Substitutions in a minibinder against a Sphingopyxis Rap1a immunity protein

The binder covers a largely nonpolar, mostly helical surface of a Rap1a immunity protein domain-containing protein from Sphingopyxis. All structures and binding effects described here come from computation, not experiment.

Target: MAPGDMSVATFLARANNIMRLGPLAAATPEAYQLKNEVIATAKRYKARIDAQRSAGRPTTSCPPETGSLTPEEWLAHLNSYPARIRSKLSLYAAFDALMKKRYPCPS

Starting binder, 93 residues: MKKNVAGAELTEEEVNHIVELWKKHKKLFLKVLLGTEKSPSDEGDEGYAILVDFLRAVDDPLAKELADRVDKEYKKMSDEEKEKYAEDFAKEQ

This is the structural model for those sequences.
């Protein structure tokens, strides 16, 4: 599975399970994999923005250089999708949609 | 009586301390687990870094000692031992 191809449904289920099990679940490969999915998704998005700029094309969103995403905002966005959509929506697509919403490019 | 946490043998009191810190600092735990910032404890694709990152971020002397102990003991484990640990954790749940 490529980074960011995990479904929103799978991501939320794994995150919720870690929170249910408690802090010792953070010392497992599953927790590490979940963190890495978030980092790799953000990295993939940035690589796409950089490629658009290098090609001389308008970017699909306009993030600041030092922008950060709170976990509350991230989870609220993911939970905003209907459950039927979550199983078919990749983490990358959800992240990209959030970046378009949060950082629209000026007209 | 001791519990194996990522290769480190922790007493019941030490485990309870971690649980209590987690209850008080759940937002920090979520930031460490789900944030986009790279794990400072990550030296590769190793599976223990999230707990270590949390314990180091809480600013508690015992938590810092426990983080160092977990980090040290996990790094001693072979890939096979790490996989066994993860399987055993899942079965206990």
């Amino acid at each position: 599975m490529a980074p960011g191809d995990m479904s929103v449904a799978t991501f939320l289920a794994r995150a919720n399970n870690i929170m249910r099990l408690g802090p010792l679940a953070a010392a497992t490969p599953e927790a590490y994999q979940l963190k890495n999915e978030v980092i790799a998704t953000a990295k993939r998005y940035k690589a796409r923005i950089d490629a658009q700029r290098s090609a001389g094309r308008p970017t699909t969103s306009c993030p600041p250089e030092t922008g950060s995403l709170t976990p509350e905002e991230w989870l609220a966005h993911l939970n905003s999708y209907p459950a039927r959509i979550r199983s078919k929506l990749s983490l990358y697509a959800a992240f990209d949609a959030l970046m378009k919403k949060r950082y629209p490019c000026p007209s | 009586m001791k519990k194996n946490v990522a290769g480190a043998e922790l007493t019941e009191e030490e485990v309870n301390h971690i649980v209590e810190l987690w209850k008080k600092h759940k937002k920090l735990f979520l930031k460490v687990l789900l944030g986009t910032e790279k794990s400072p404890s990550d030296e590769g694709d190793e599976g223990y870094a999230i707990l270590v990152d949390f314990l180091r971020a809480v600013d508690d002397p015992l938590a810092k000692e426990l983080a160092d102990r977990v980090d040290k003991e996990y790094k001693k484990m072979s890939d096979e031992e790490k996989e066994k640990y993860a399987e055993d954790f899942a079965k206990e749940q």

At one end of this surface, target residues P23 to P29 offer proline rings, a leucine and small side chains to the binder's first strand and several helices. In the middle, target Y32 and K35 meet a long binder loop. At the other end, binder helix 2 lies against a hydrophobic patch that includes target F11, M19, P71 and L75.

1. K27N+L51V scores below the starting design and is dropped. Binder position 27, in helix 2, only grazes target E72 as either residue. In helix 3, valine still touches target A26 and A27 but lacks the leucine's main-chain hydrogen bond to A26. That loss is a plausible cause, although the two substitutions are not tested separately.

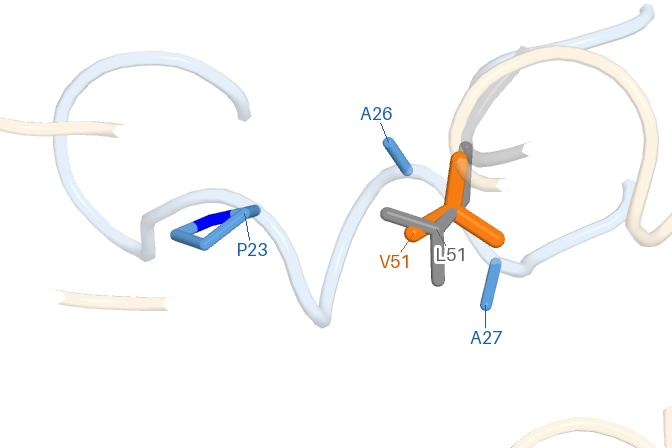
L51V beside target P23, A26 and A27, with the old side chain gray, the new one orange and target residues blue, as in all close-ups. Only one of the repeated predictions is pictured each time, with dashes for its possible hydrogen bonds; the text counts only contacts that most of the models share.

2. E46G+I50P is favored by the calculation and becomes the best design so far. The loop glutamate hardly reaches target Y32, whereas the glycine's backbone hydrogen-bonds to it. Proline, in helix 3, keeps the isoleucine's contacts with target A26 and A31 and trades K35 for Y32. Binder Y48, A49 and L51 gain contacts with target Y32, A27 and P23, respectively, while binder G47 loses its backbone bond to T28 and W22 leaves M19. A flexible glycine and a rigid proline may together reseat the loop, but neither can take sole credit.

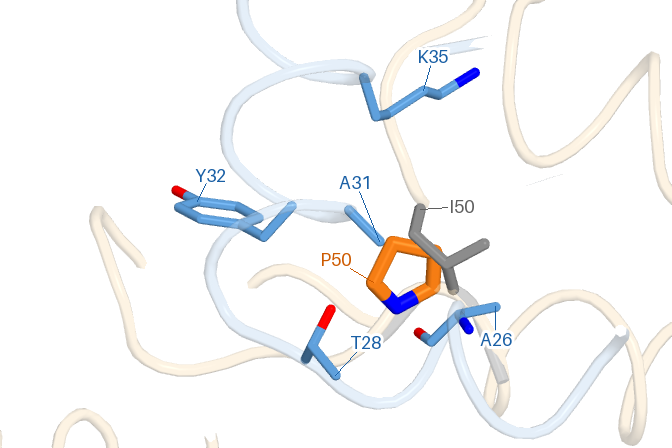
I50P with target A26, T28, A31, Y32 and K35.

3. With V5F+K82Y, predicted affinity decreases sharply. Phenylalanine in the first strand meets target L24 as valine did, but binder K3 loses its hold on that leucine. Tyrosine in helix 5 rests on target P29, which the lysine only brushed. The rings may be too bulky here, though these modest contact changes hardly explain so large a drop.

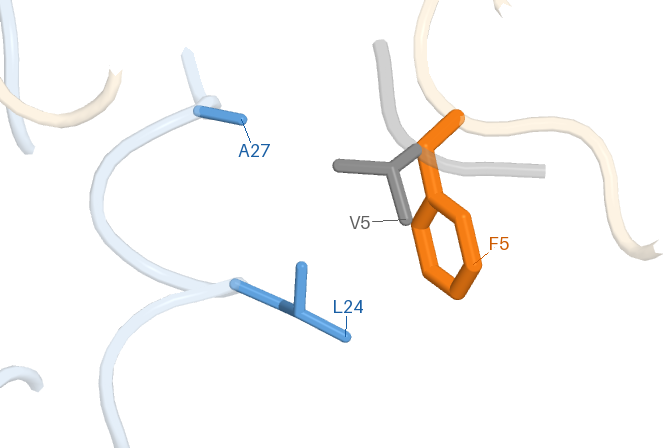
V5F with target L24 and A27.

4. D42H+A86M is less likely to bind, by the model, than the best design so far. The loop histidine skims target Y32, as the aspartate did, and also N36. Methionine in helix 5 extends the alanine's contact with target P29 to T28 and E30. The wider contact brings no net benefit, and the cost could lie with either substitution.

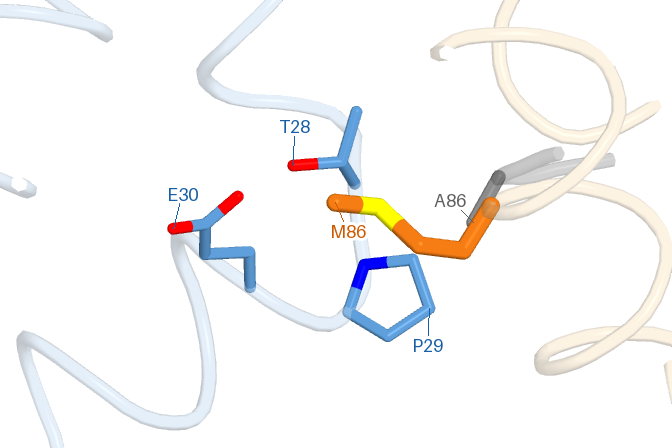
A86M with target T28, P29 and E30.

5. The predicted effect of W22Y+Y48H is negative. In helix 1, the smaller ring keeps target P23 but loses G22. The loop histidine gives up the tyrosine's contact with target Y32 and bonds to K35 through its backbone. Target K35 also gains a salt bridge with binder D42, but loses its hydrogen bonds to the backbone of binder V32 and G35. Reduced aromatic coverage and the rearrangement around the lysine could both contribute.

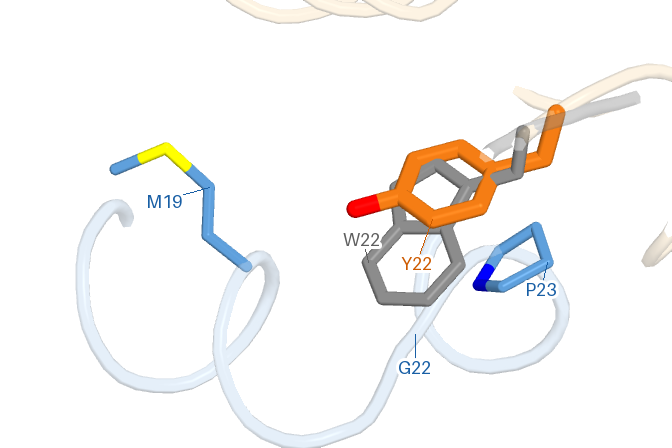
W22Y with target M19, G22 and P23.

6. E37M is disfavored by the calculation. The loop glutamate's backbone hydrogen-bonds to target K35, whereas the methionine finds no stable partner, and the bonds from binder V32 and G35 to K35 disappear too. Since methionine has the same backbone groups, the loop has probably shifted. A few new nonpolar contacts, including binder L34 with target P71, do not compensate.

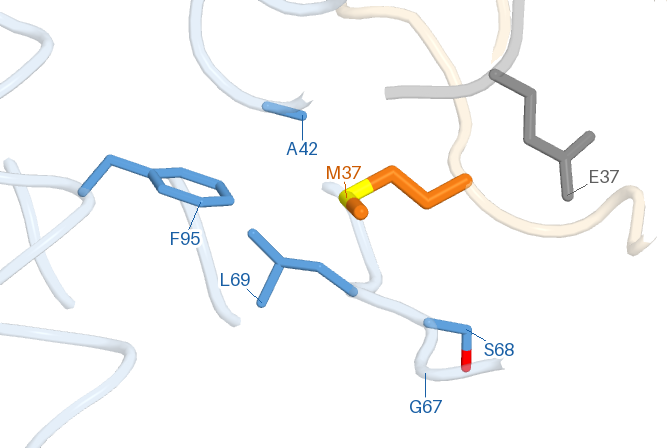
E37M with target A42, G67, S68, L69 and F95.

7. L30M leaves predicted affinity about the same and is not kept. Both side chains reach from helix 2 to target M19 and P71. The site appears to accept either of these similarly sized hydrophobic residues.

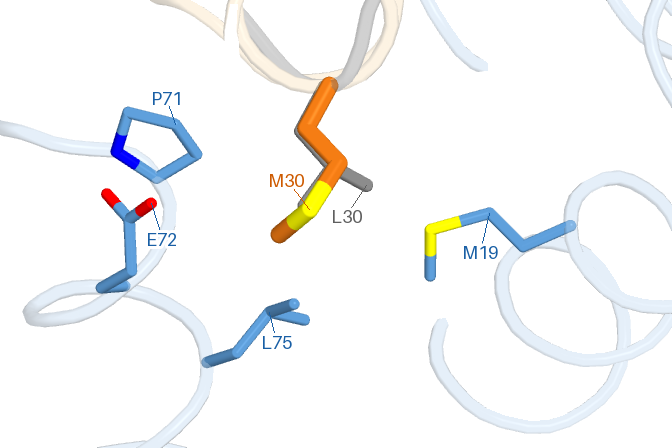
L30M with target M19, P71, E72 and L75.

8. L51Y scores far below the best design so far. Tyrosine retains the leucine's contacts with target P23, A26 and A27 and adds L24, but the main-chain hydrogen bond to A26 is gone. Binder Y48 and A49 also lose target Y32 and A27. The ring probably pushes this segment out of position. Valine lost the same bond, which suggests that leucine's particular shape lets the two backbones meet.

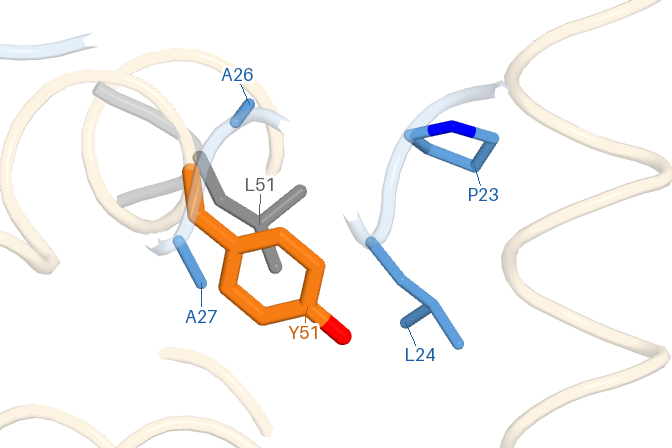
L51Y with target P23, L24, A26 and A27.

9. For D45I the predicted effect is neutral, and the aspartate stays. It lies in the loop at the very edge of target Y32, and isoleucine makes no lasting contact at all. Charge at this position seems to matter little.

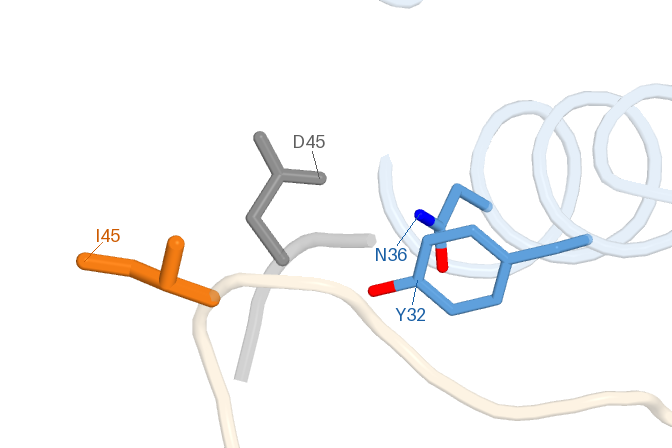
D45I with target Y32 and N36.

10. K27Y+K38Y is strongly disfavored by the calculation. Binder Y27 lies against target P71 and E72 and hydrogen-bonds to the latter, which the lysine merely approached. In the loop, Y38 finds no steady partner, where lysine had a faint contact with target I39. Binder L33 and L34 gain some nonpolar contacts, but V32 and G35 lose their backbone bonds to target K35, a loss that may outweigh the gains.

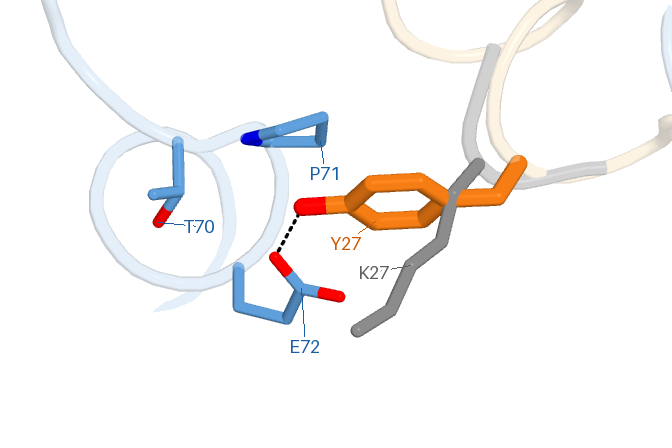
K27Y with target T70, P71 and E72.

11. Predicted affinity decreases with G46L+Y74M. Leucine preserves the glycine's backbone bond to target Y32, while methionine in helix 4 loses the tyrosine's light contact with target A27, T28 and P29. Binder K38 also comes near target K43, pairing like charges. That repulsion, a less flexible loop or the missing tyrosine could each be responsible.

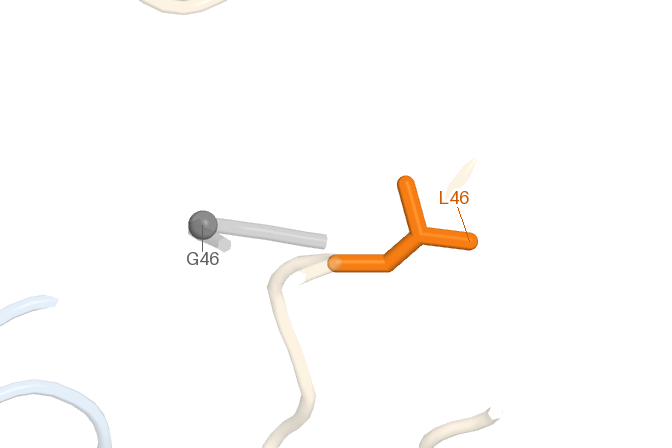
G46L, with the old binder laid onto the new pose and no target residue close enough to be drawn.

12. A49L is more likely to bind, by the model, and is carried forward as the best design so far. The alanine, just before helix 3, touches target A27, and leucine reaches T28 as well. Neighboring binder Y48 gains contact with target K35 and a hydrogen bond to N36. The gain belongs to this single substitution, probably because the longer side chain covers more of the small target residues and steadies the loop.

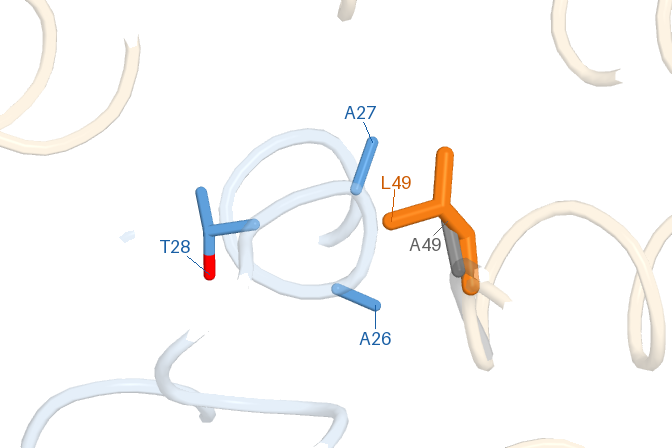
A49L with target A26, A27 and T28.

13. The predicted effect of V32A+L34I is positive, and both substitutions join the best design so far. In helix 2, alanine keeps the valine's backbone bond to target K35. Binder L34 touched target A15 and L75, whereas isoleucine meets F11, P71, W74 and L75. Binder K31 adds a backbone bond to K35, and L33 gains target A31 and L34, although binder T36 leaves target A42. The helix end seems to fit the hydrophobic patch and the lysine better, but the credit belongs to the pair.

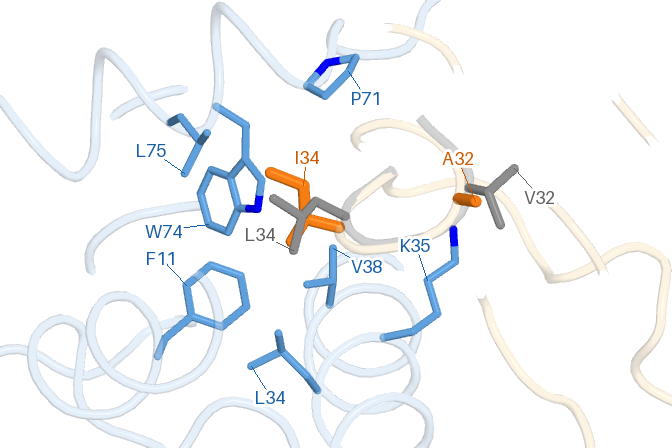
L34I and V32A with target F11, L34, K35, V38, P71, W74 and L75.

14. E37F+A86V is much less likely to bind, by the model. The glutamate now only skirts target K35, I39 and S68, while phenylalanine settles against A42, G67, L69 and F95. Valine touches target P29 just as alanine did. Binder K31, A32 and G35 all lose their backbone bonds to target K35, which turns to the Y48 backbone and a salt bridge with binder D53. As with methionine, a hydrophobic residue at position 37 appears to displace the loop, though the valine may share the blame.

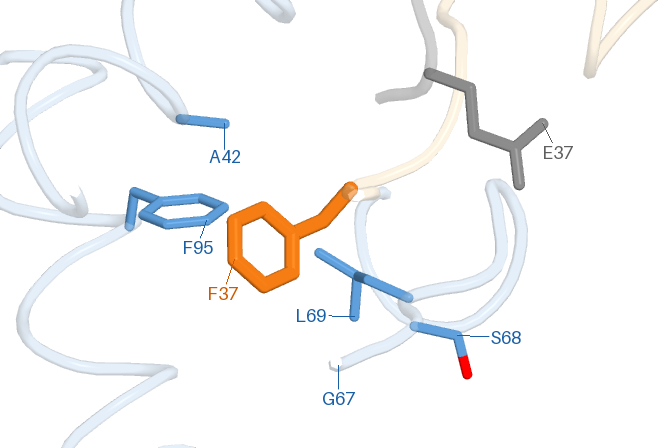
E37F with target A42, G67, S68, L69 and F95, the old binder laid onto the new pose.

15. V5A+F89N brings a large decrease in predicted affinity. Binder V5 and F89 both lie against target L24, and F89, from helix 5, also covers A25 and T28. Alanine scarcely reaches L24, asparagine retains only T28, and binder Q93 loses target L21. New contacts from binder V15 to L24 and Y85 to P29 apparently cannot replace the lost hydrophobic cover.

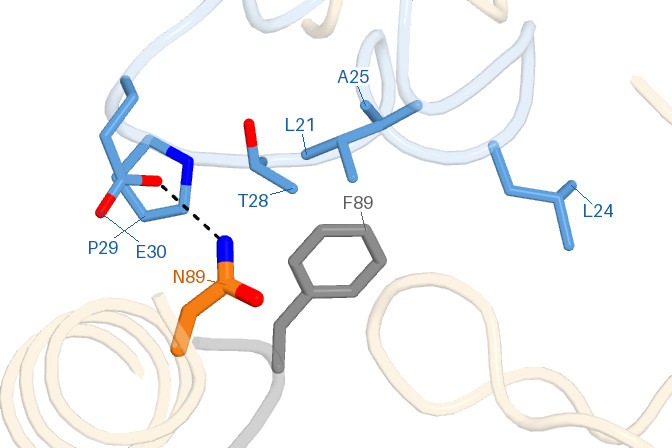
F89N with target L21, L24, A25, T28, P29 and E30.

16. K38I+F89L scores well below the best design so far, by a wide margin. Where lysine just brushed target I39, isoleucine meets G67, S68, M99 and Y103 and forms a main-chain bond with G67. Binder T36 likewise bonds to target L69, but K31, A32 and G35 all release target K35. Leucine at binder position 89 loses target L24 and A25 and hardly reaches T28. Either the relocated loop or the missing ring could account for the drop.

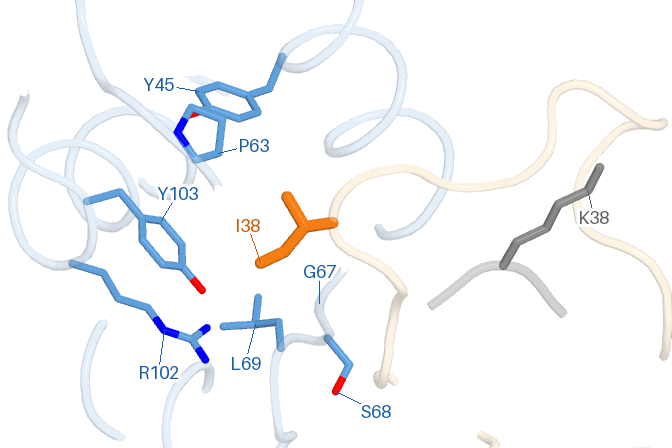
K38I with target Y45, P63, G67, S68, L69, R102 and Y103, the old binder laid onto the new pose.

The best design overall is mutant 13, which carries V32A+L34I+E46G+A49L+I50P. Its predicted affinity is far above that of the start, and its interface is modelled with confidence.

Final binder: MKKNVAGAELTEEEVNHIVELWKKHKKLFLKALIGTEKSPSDEGDGGYLPLVDFLRAVDDPLAKELADRVDKEYKKMSDEEKEKYAEDFAKEQ

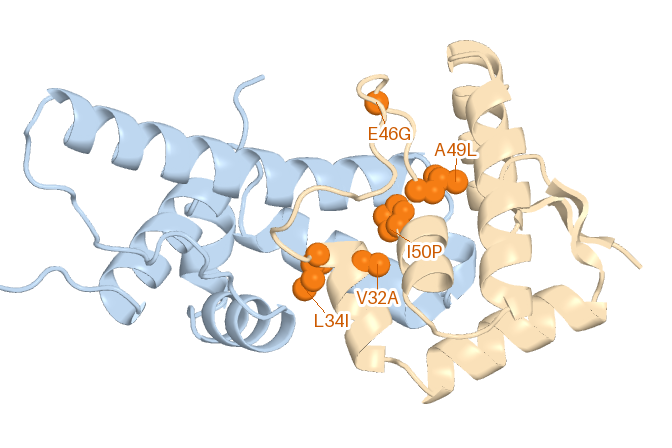
The whole final complex, with the target pale blue, the binder pale orange and side chains that differ from the start as orange spheres.

Against this target, the predictions favor closely fitted nonpolar side chains together with backbone hydrogen bonds. Around target P23 and L24, they favor keeping binder V5 and the large rings of W22 and F89, although each was changed only alongside another residue. Along target A26 to Y32, they favor Y48, L49, P50 and L51 after a glycine at 46, with L51 bonded to the A26 backbone. The patch around target P71 and L75 takes leucine or methionine at binder position 30 and suits isoleucine at 34, paired with alanine at 32.

Target K35 appears best served by the backbone of binder residues 31, 32 and 35. Every mutant that gives up this arrangement is disfavored, even when a salt bridge or new nonpolar contacts appear. The predictions therefore argue against hydrophobic replacements at binder positions 37 and 38, an aromatic ring at 51 and shrinking the side chains around target L24.